Q: The target is the DUF2237 domain-containing protein from Ustilaginaceae, and the binder is an antibody Fv, with residues counted sequentially along each chain.
Target sequence: MDRPLNVFGRPLAQCGTNPITGFYRDGYCNTGPADGGSHTVAAVVSQKWLDYSASKGNDLRPMLSEGCSWCLCVSRWKQSLDAYKRGELAKDGVPKIKLQATHQRALDMVSIDDLKAFALDDASNTPNSASQDPANGGPIR
Starting heavy and light chains: VH: QVQLVQSGAEVKKPGSSVKVSCKASGYNFLDLIINWVRQAPGQGLEWIGQIDPEDGETNYNAKFQGRVTITVDKSTTTAYMELSSLRSEDTAVYFCAGLPVTSNTKRLHYWGQGTTVTVSS VL: DIQMTQSPSSLSASVGDRVTITCKASQDISYGLAWYQQKPGKAPKFLIYYTFILEWGVPDRFSGSGSGTDFTLTISSLQPEDFATYFCQQTLSTPLTFGQGTKLEIK

A model of the two together, with the target as the first chain:
């Protein structure tokens, strides 16, 4: 079992544990073949987004409030991005992204540039020099 | 689960036409851009063209423009590729392949088993 | 049209070897590259998209790297089932174009 990788090809960072998130409810935006929604986008939600997404049939307000970190279904994040591009949602209604915690498979549906446009973490950070060569077989870091 | 099942092998004479079918099963026929790719014996892969099954829009490799027609029948979830004015150089295995419309890359994710077309006198 | 050039055309290697195959695009395609494995008599099998993202069920000994015009497929420890022909494909635009293939033979 390989270590899950983020959009930079580095070990996937934790998204959040309060509330605990992720398809596997382990705090990571990890994914697998059983994850039909592709819960790969690590985001910090706003009240504006919570209300918007509820209006589109995705009501997370019973579980989440402003500022919560959550592993979003990539199509729901893309839905808000597209609404913003159409002028139907303000920019601050698109959830901000934790790039280091966003799984690389999000790139199947959204571009790295779109994710970067809403990033909370600095995409210009010096890459891990290889080299956290992970050969230890331990838990995901 | 998407499966692409193609029609059987064909032996054709030069100057004739061949029509190969590609039956898609599983969900989301309208979510797959159907591509056609051929492979001559011992050779690499050559893209022929594609069709969007939702609106029937096609895009052909210029090499085949004028000889190829790609169509769909939505009711049977089947795509067709017809190649006319066949030459011996058209002898190849013809594959259909599915490109998911939700992908932001043009990768050929699903492949049919291939149809051998032999053109000989 | 974007031309794809693979190298080498063929290579022989032993089980356990690290193998690299390169693919060069005639213009900048960013990360828009896919890799396929094809065994004799079979359709190509999709392995990697977006340069480095493995499809489900592809063993992690396979990896992809590169950007722009220069790309590499690596098999870190070659297994007997890995002998096949490998193709790259630019995924940026139509006409879709492929490298000419690299035949990998196991000694």
């Amino acid at each position: 079992m390989d270590r899950p990788l983020n959009v930079f090809g580095r070990p996937l960072a934790q998204c959040g544990t309060n509330p605990i998130t992720g398809f596997y409810r382990d705090g990571y935006c990890n994914t697998g073949p059983a994850d039909g929604g592709s819960h790969t986008v690590a985001a910090v939600v706003s009240q504006k987004w919570l209300d918007y997404s509820a209006s589109k049939g995705n009501d997370l307000r019973p579980m989440l409030s402003e500022g919560c970190s959550w592993c979003l279904c990539v199509s729901r994040w893309k839905q808000s991005l597209d609404a913003y591009k159409r002028g139907e949602l303000a920019k601050d209604g698109v959830p901000k992204i934790k790039l280091q915690a966003t799984h690389q498979r999000a790139l199947d549906m959204v571009s790295i540039d779109d994710l970067k446009a809403f990033a909370l973490d600095d995409a210009s950070n010096t890459p891990n020099s290889a080299s956290q060569d992970p050969a230890n077989g331990g838990p995901i870091r | 689960q998407v499966q692409l099942v193609q029609s059987g092998a064909e032996v054709k004479k030069p100057g004739s036409s061949v029509k190969v079918s590609c039956k898609a099963s599983g969900y989301n026929f309208l979510d797959l851009i159907i591509n056609w790719v051929r492979q001559a014996p011992g050779q690499g892969l050559e893209w022929i063209g594609q069709i969007d099954p939702e609106d029937g829009e096609t895009n052909y490799n210029a090499k085949f423009q004028g000889r190829v027609t790609i169509t769909v029948d939505k009711s049977t979830t089947t795509a067709y590729m017809e190649l006319s004015s066949l030459r011996s150089e058209d002898t190849a295995v013809y594959f259909c392949a599915g490109l998911p419309v939700t992908s932001n890359t043009k990768r050929l994710h699903y492949w049919g088993q291939g149809t051998t077309v032999t053109v000989s006198s | 049209d974007i031309q794809m050039t693979q190298s080498p055309s063929s290579l022989s290697a032993s089980v356990g070897d690290r193998v690299t195959i390169t693919c060069k695009a005639s213009q900048d395609i960013s990360y828009g590259l896919a890799w396929y494995q094809q065994k004799p008599g079979k359709a190509p099998k999709f392995l990697i998209y977006y340069t480095f993202i493995l499809e489900w069920g592809v063993p992690d000994r396979f990896s992809g790297s590169g950007s722009g015009t220069d790309f590499t497929l690596t098999i870190s420890s070659l297994q007997p089932e890995d002998f096949a022909t490998y193709f790259c494909q630019q995924t940026l635009s139509t006409p879709l174009t492929f490298g000419q293939g690299t035949k990998l033979e196991i000694k």
Structures and verdicts alike are computed: modelled interface scores, not measured affinities, decide which design ranks higher. The first step makes two light-chain replacements, Y49→W in the framework and I53→F in CDR-L2. How does the pair fare?

A: It is far inferior by the score, so the starting design stays the best design so far. There, light Y49 packs on target D108, and light I53 on target Q104 and L107. With both replacements, the model no longer settles on a trustworthy placement. Both new side chains are larger, so the combined bulk may be hard to fit, but the step can't say which one matters more.

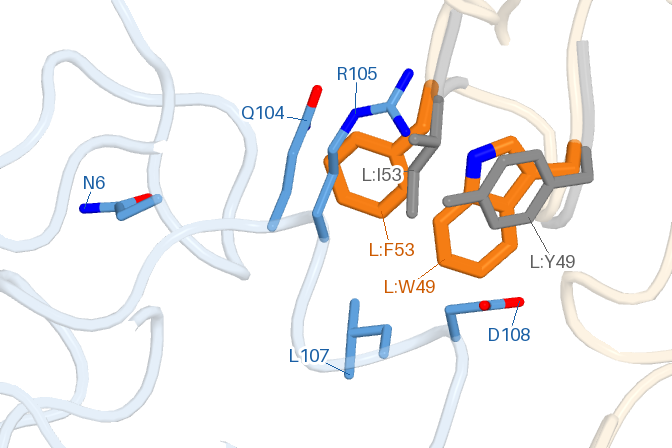
Light Y49→W and I53→F laid onto the earlier pose, old side chains gray, new ones orange and target residues blue, including Q104, L107 and D108. Here and below, any dashes link polar atoms that lie close in one sampled model; the text follows the consensus of the predictions, so the two can differ.

Q: The next step is in heavy CDR-H3: N104→R and R107→E. What happens?

A: The modelled interaction gets much weaker, and the pair is dropped. In the starting design, heavy R107 forms a salt bridge with target D108. Heavy N104 pairs with D108 backbone to backbone, packs on target M109, and uses its side chain to hydrogen-bond the backbone of target V110. None of this can be relied on afterwards, as the pose is uncertain. A likely contributor is charge: R107→E sets a negative side chain towards a negative D108. The part played by N104→R is unresolved.

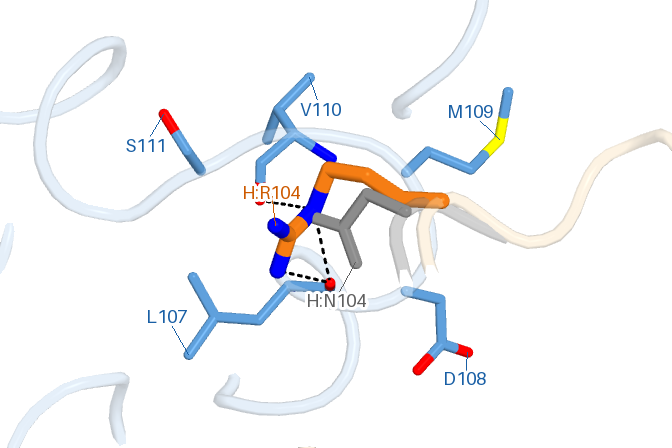
Heavy N104→R beside target D108, M109 and V110.

Q: Now heavy R107→K, which swaps one positive side chain for another, along with light F52→W in CDR-L2. Better or worse?

A: The pair comes out ahead in the prediction and becomes the best design so far. Heavy K107 keeps the salt bridge with target D108. Light F52 made only slight contact with target V7, Q104 and L107, whereas W52 hydrogen-bonds to Q104 and packs on target G137, G138 and P139. The binder also shifts in the model. The larger aromatic ring, which can also hydrogen-bond, plausibly helps, though the two replacements were not separated.

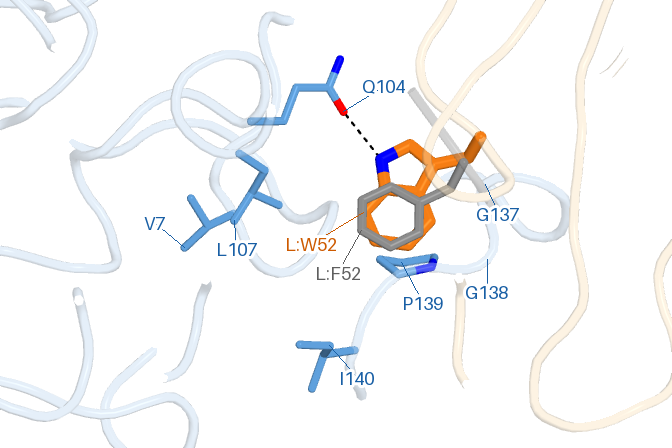
Light F52→W beside target Q104, G137, G138 and P139.

Q: From that design, the step is heavy T102→Y in CDR-H3 and light W52→F, which restores the earlier phenylalanine. What is the verdict?

A: Inferior by the score, so neither replacement is kept. Heavy residue 102 packs on target M109 as threonine and as tyrosine alike. The visible change is on the light chain: F52 loses the hydrogen bond to target Q104 and the packing on G137, G138 and P139, keeping only faint contact with V7, G9 and Q104. Phenylalanine has no polar group in its side chain to replace that hydrogen bond, which probably contributes to the loss.

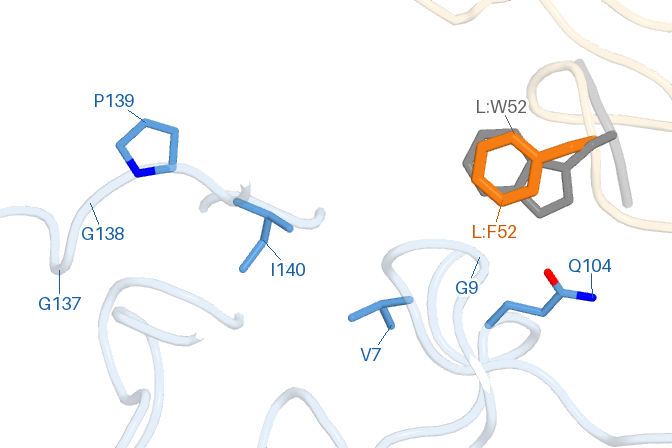
Light W52→F beside target V7, G9, Q104 and G137.

Q: Next come two neighbours in CDR-H3, heavy T102→D and S103→G. Does the design gain?

A: No, it falls far behind, and the best design so far is unchanged. In that design heavy T102 packs on target M109, while heavy S103 only grazes target D108. The variant has no dependable pose. A charged aspartate is probably a poor partner for the largely nonpolar M109, but the effect of S103→G can't be told apart from it.

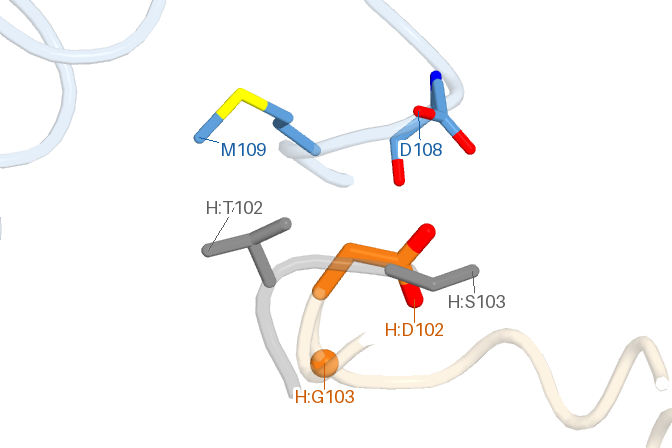
Heavy T102→D and S103→G laid onto the earlier pose, beside target D108 and M109.

Q: The following step pairs heavy N104→I in CDR-H3 with light L92→K in CDR-L3. How does it rank?

A: It is superior by the score, and both replacements are carried forward. Heavy I104 keeps the backbone pairing with target D108 and the packing on target M109, V110 and S111 that N104 already had. The pose shifts, and heavy S103 gains a hydrogen bond to D108. Light residue 92 has no steady target contact before or after. A nonpolar side chain probably suits M109 and V110 better than asparagine does, though the pair was tested only together.

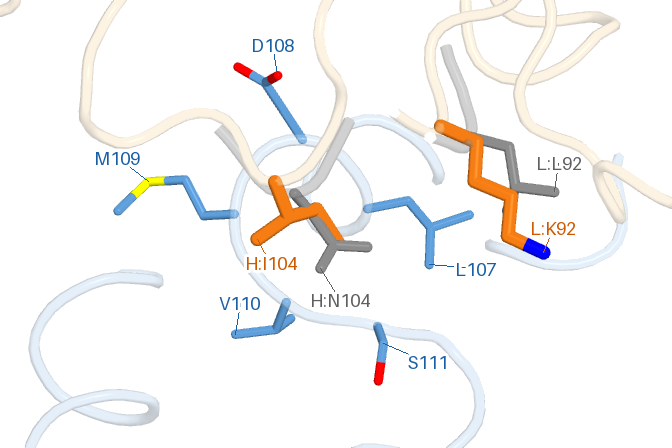
Heavy N104→I beside target D108, M109, V110 and S111.

Q: Heavy T102→K and light I53→V come next, the second trimming a nonpolar side chain slightly. Which way does it go?

A: Far behind in the prediction, so the best design so far stands. Heavy T102 was packing on target M109, and light I53 on target Q104 and L107. With the pair in place, the model finds no convincing pose. As a reason, a positive charge facing nonpolar M109 seems more likely than the small loss of bulk at light 53, but that is only an inference.

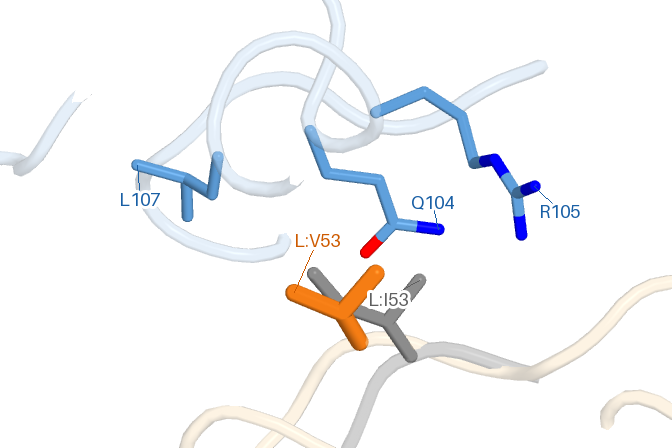
Light I53→V beside target Q104 and L107.

Q: Two adjacent light-chain tyrosines change next: Y49→K in the framework and Y50→F in CDR-L2. What does the prediction say?

A: The modelled interaction is much weaker, and the pair is rejected. Light Y49 packs on target D108 and light Y50 on target L107, but the variant has no reliable placement. Lysine's charge is opposite to that of D108, so charge alone would not forecast this result. The contacts don't explain it.

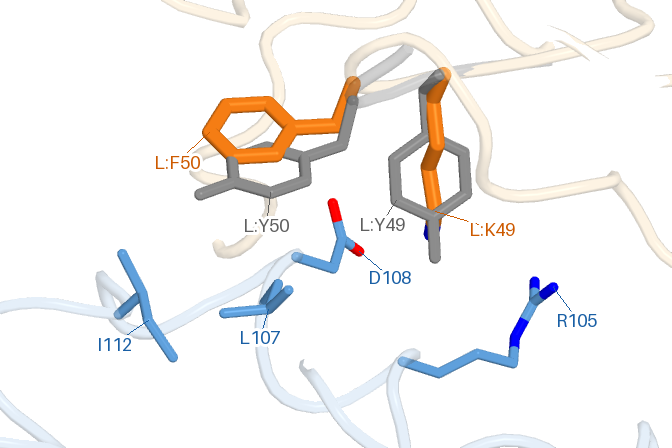
Light Y49→K and Y50→F laid onto the earlier pose, beside target L107 and D108.

Q: The same two positions then take aliphatic side chains, light Y49→V and Y50→L. Any different?

A: This version is also far inferior by the score. Here the contacts say more: light L50 still packs on target L107, as Y50 did, whereas V49 has no steady hold on target D108. Valine is smaller and lacks the aromatic ring, so lost surface at position 49 is a reasonable suspect. The best design so far keeps both tyrosines.

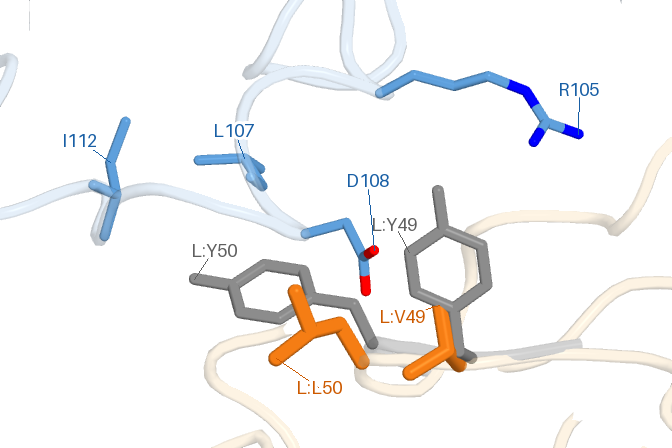
Light Y49→V and Y50→L beside target L107 and D108.

Q: Now heavy I104→L, a close relative in size and polarity, joins light Y49→G, which removes the side chain altogether. The result?

A: A large loss, and neither replacement is kept. Heavy L104 retains every contact of I104: the backbone pairing with target D108 and the packing on M109, V110 and S111. Light G49 loses the packing on D108, and the hydrogen bond from heavy S103 to D108 goes too, while light W52 newly packs on target L107. The missing side chain at light 49 is the likelier cause, though not an isolated one.

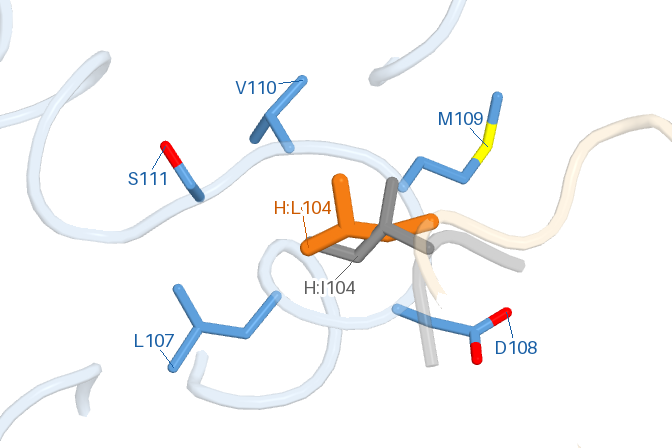
Heavy I104→L beside target D108, M109, V110 and S111.

Q: Light Y49→W returns, this time with L54→A in CDR-L2. How does it do?

A: This time it comes out ahead, and the pair joins the best design so far. Light W49 packs on target R105, L107 and D108, where Y49 reached only D108. At light 54, the backbone hydrogen bond to R105 disappears and alanine hardly meets that residue. The wider aromatic surface at 49 plausibly outweighs this loss. The first step's poor result with Y49→W therefore need not be blamed on the tryptophan itself.

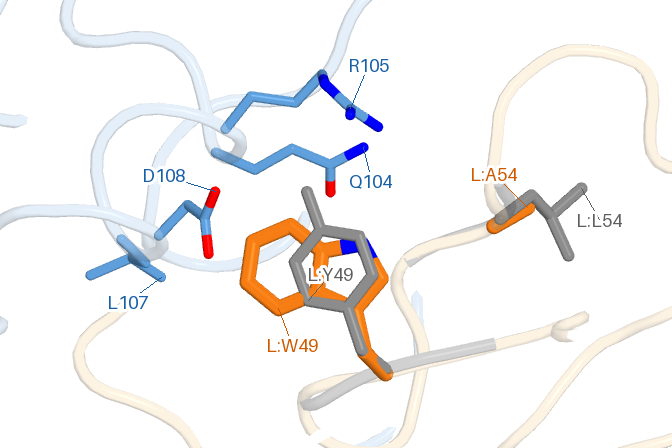
Light Y49→W and L54→A, with the old binder laid onto the new pose, beside target R105, L107 and D108.

Q: Next, heavy I104→F enlarges a CDR-H3 side chain, and light W56→E swaps an aromatic in CDR-L2 for a negative charge. Where does that land?

A: Far behind, and the best design so far is untouched. Heavy I104 packs on target M109, V110 and S111; light W56 packs on target T31, G32, P33 and R105. The variant's pose is not trustworthy. Glutamate could attract R105, but it cannot supply tryptophan's broad aromatic surface, which may be the greater loss. Whether F104 also hurts is unknown.

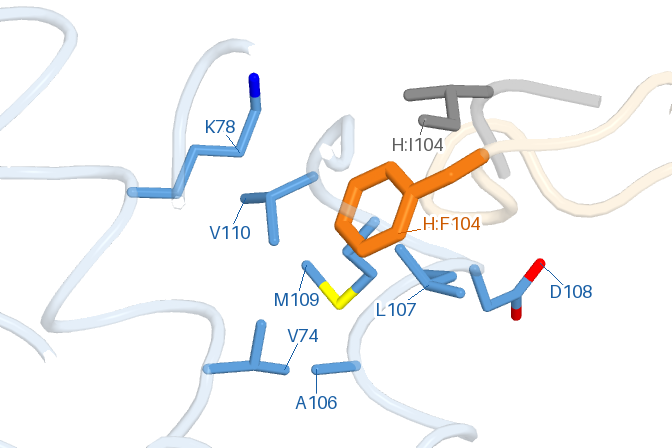
Heavy I104→F laid onto the earlier pose, beside target D108, M109 and V110.

Q: The next step is heavy K107→A in CDR-H3 with light I53→E in CDR-L2. Does it help?

A: It is much inferior by the score, and is dropped. Heavy K107 holds the salt bridge with target D108, and alanine has no charge with which to make one. Light I53 now packs on target Q104, and glutamate puts a charge in place of that nonpolar side chain. Either change could plausibly do harm. The model offers no confident arrangement to separate them.

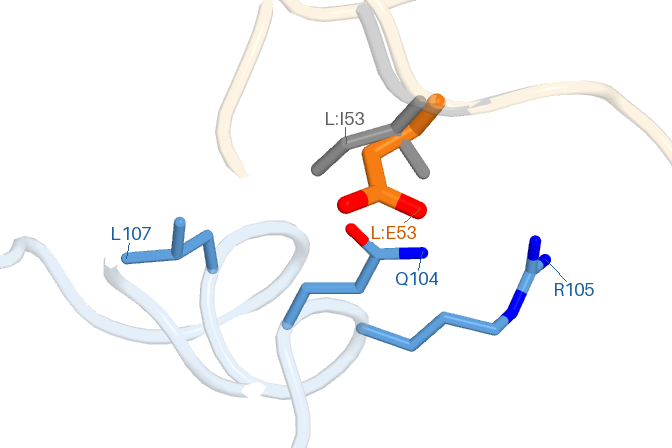
Light I53→E laid onto the earlier pose, beside target Q104 and L107.

Q: Heavy I104→R is then tried with light Y31→T in CDR-L1. What is the outcome?

A: The modelled interaction gets weaker, though it doesn't collapse, and the earlier residues stay. Heavy R104 keeps the backbone pairing with target D108 and the packing on M109, V110 and S111, and even adds packing on D108. Light W52, however, loses its hydrogen bond to target Q104. Light residue 31 has no steady target contact in either version. A charged side chain probably suits M109 and V110 less well than isoleucine.

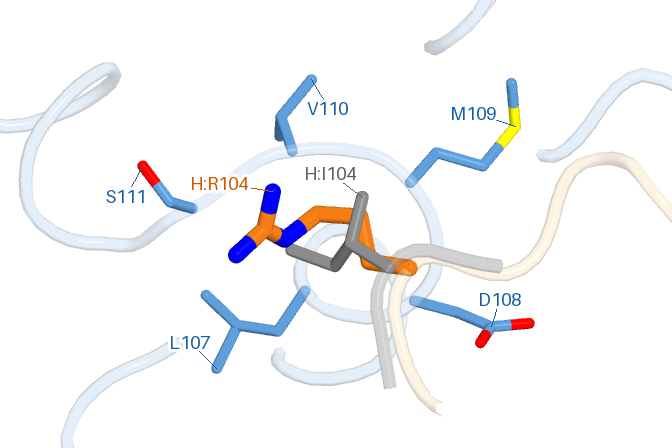
Heavy I104→R beside target D108, M109, V110 and S111.

Q: A milder version follows: heavy I104→V, with light T51→V in CDR-L2. Up or down?

A: Neither; the score is about level, so the best design so far is retained. Heavy V104 keeps the backbone pairing with target D108 and the packing on M109 and V110, but gives up S111. Light 51 makes no steady contact either way. Valine is nonpolar like isoleucine, only smaller, which fits so small an effect.

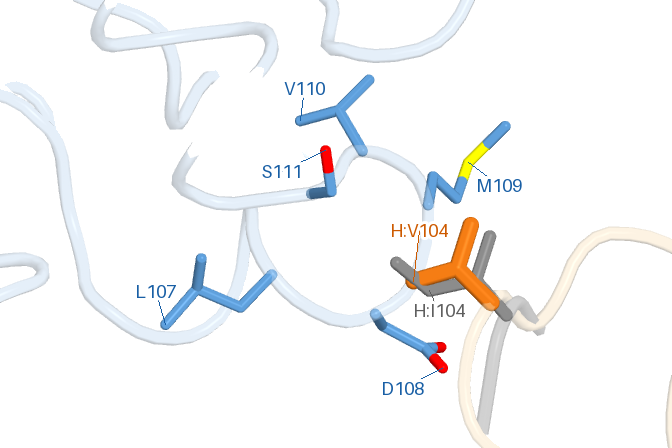
Heavy I104→V beside target D108, M109, V110 and S111.

Q: Two CDR-L2 neighbours change next, light I53→D and A54→Q. How do they rank?

A: Far lower, and they are not adopted. Light I53 was packing on target Q104, while A54 barely met target R105. No dependable pose remains. Aspartate replaces a nonpolar contact with a charged one, a probable handicap, but the contribution of A54→Q is unclear.

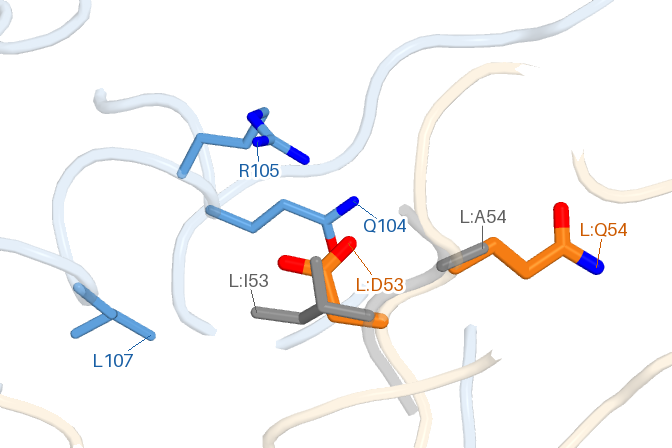
Light I53→D and A54→Q laid onto the earlier pose, beside target Q104 and R105.

Q: And light E55→I with W56→T, also in CDR-L2?

A: Another large drop in the prediction, so both original residues stay. Light E55 forms a salt bridge with target R105, which uncharged isoleucine cannot make. Light W56 packs on target T31, G32, P33 and R105, and threonine offers far less surface. Both losses probably count, but the pose is too uncertain to apportion them.

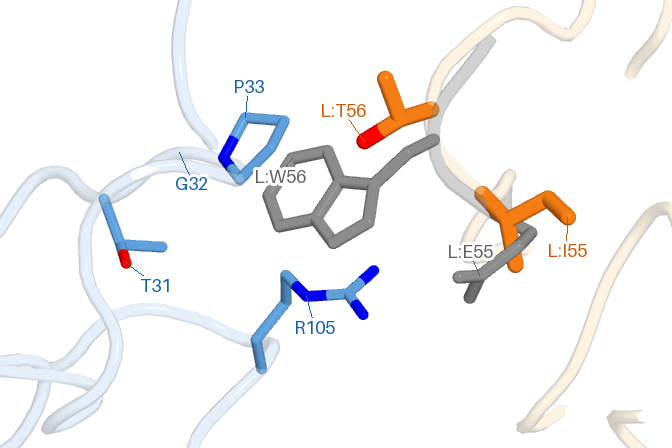
Light E55→I and W56→T laid onto the earlier pose, beside target T31, G32, P33 and R105.

Q: Which design finishes on top, then?

A: The one that took up Y49→W and L54→A on the light chain. It also carries heavy N104→I and R107→K, and light F52→W and L92→K. It ranks far above the starting design in the prediction, with a confident modelled interface.
Final heavy and light chains: VH: QVQLVQSGAEVKKPGSSVKVSCKASGYNFLDLIINWVRQAPGQGLEWIGQIDPEDGETNYNAKFQGRVTITVDKSTTTAYMELSSLRSEDTAVYFCAGLPVTSITKKLHYWGQGTTVTVSS VL: DIQMTQSPSSLSASVGDRVTITCKASQDISYGLAWYQQKPGKAPKFLIWYTWIAEWGVPDRFSGSGSGTDFTLTISSLQPEDFATYFCQQTKSTPLTFGQGTKLEIK

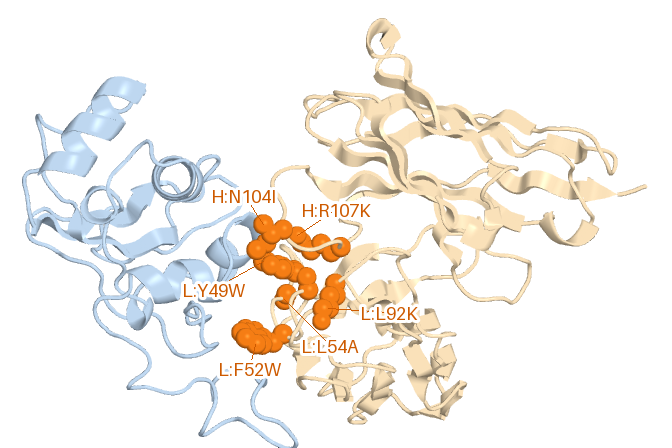
The whole final complex, with the target pale blue, the binder pale orange and the side chains that differ from the start shown as orange spheres.

Q: What does this target want from a binder?

A: On the heavy chain, the predictions favor a positive side chain at 107 to meet target D108: lysine and arginine both form the salt bridge, while glutamate and alanine appear only in failed pairs. At 104 they favor a modest nonpolar side chain against target M109 and V110. Isoleucine and valine score alike, arginine does worse, and leucine and phenylalanine were never judged apart from damaging partners. Threonine at 102 is best left alone, since tyrosine, aspartate and lysine all came in losing pairs. Serine at 103 is worth keeping for its hydrogen bond to D108.

On the light chain, broad aromatics carry much of the interface: tryptophan at 49 over target R105, L107 and D108, at 52 beside Q104 and the glycines, and at 56 over T31, G32, P33 and R105. Lysine, valine and glycine at 49 all sat in heavily losing pairs. Tyrosine at 50 packs on L107, but its own importance was never isolated. Isoleucine at 53 looks hard to replace, as phenylalanine, valine, glutamate and aspartate all came in failed pairs. Glutamate at 55 answers the positive charge of R105.

What to avoid, on this evidence, is negative charge facing D108, charge in place of the nonpolar contacts at heavy 102 and 104 or light 53, and loss of aromatic surface at light 49, 52 or 56. One matter remains untested: light D60 lies close to target D2, and the two carry like charges.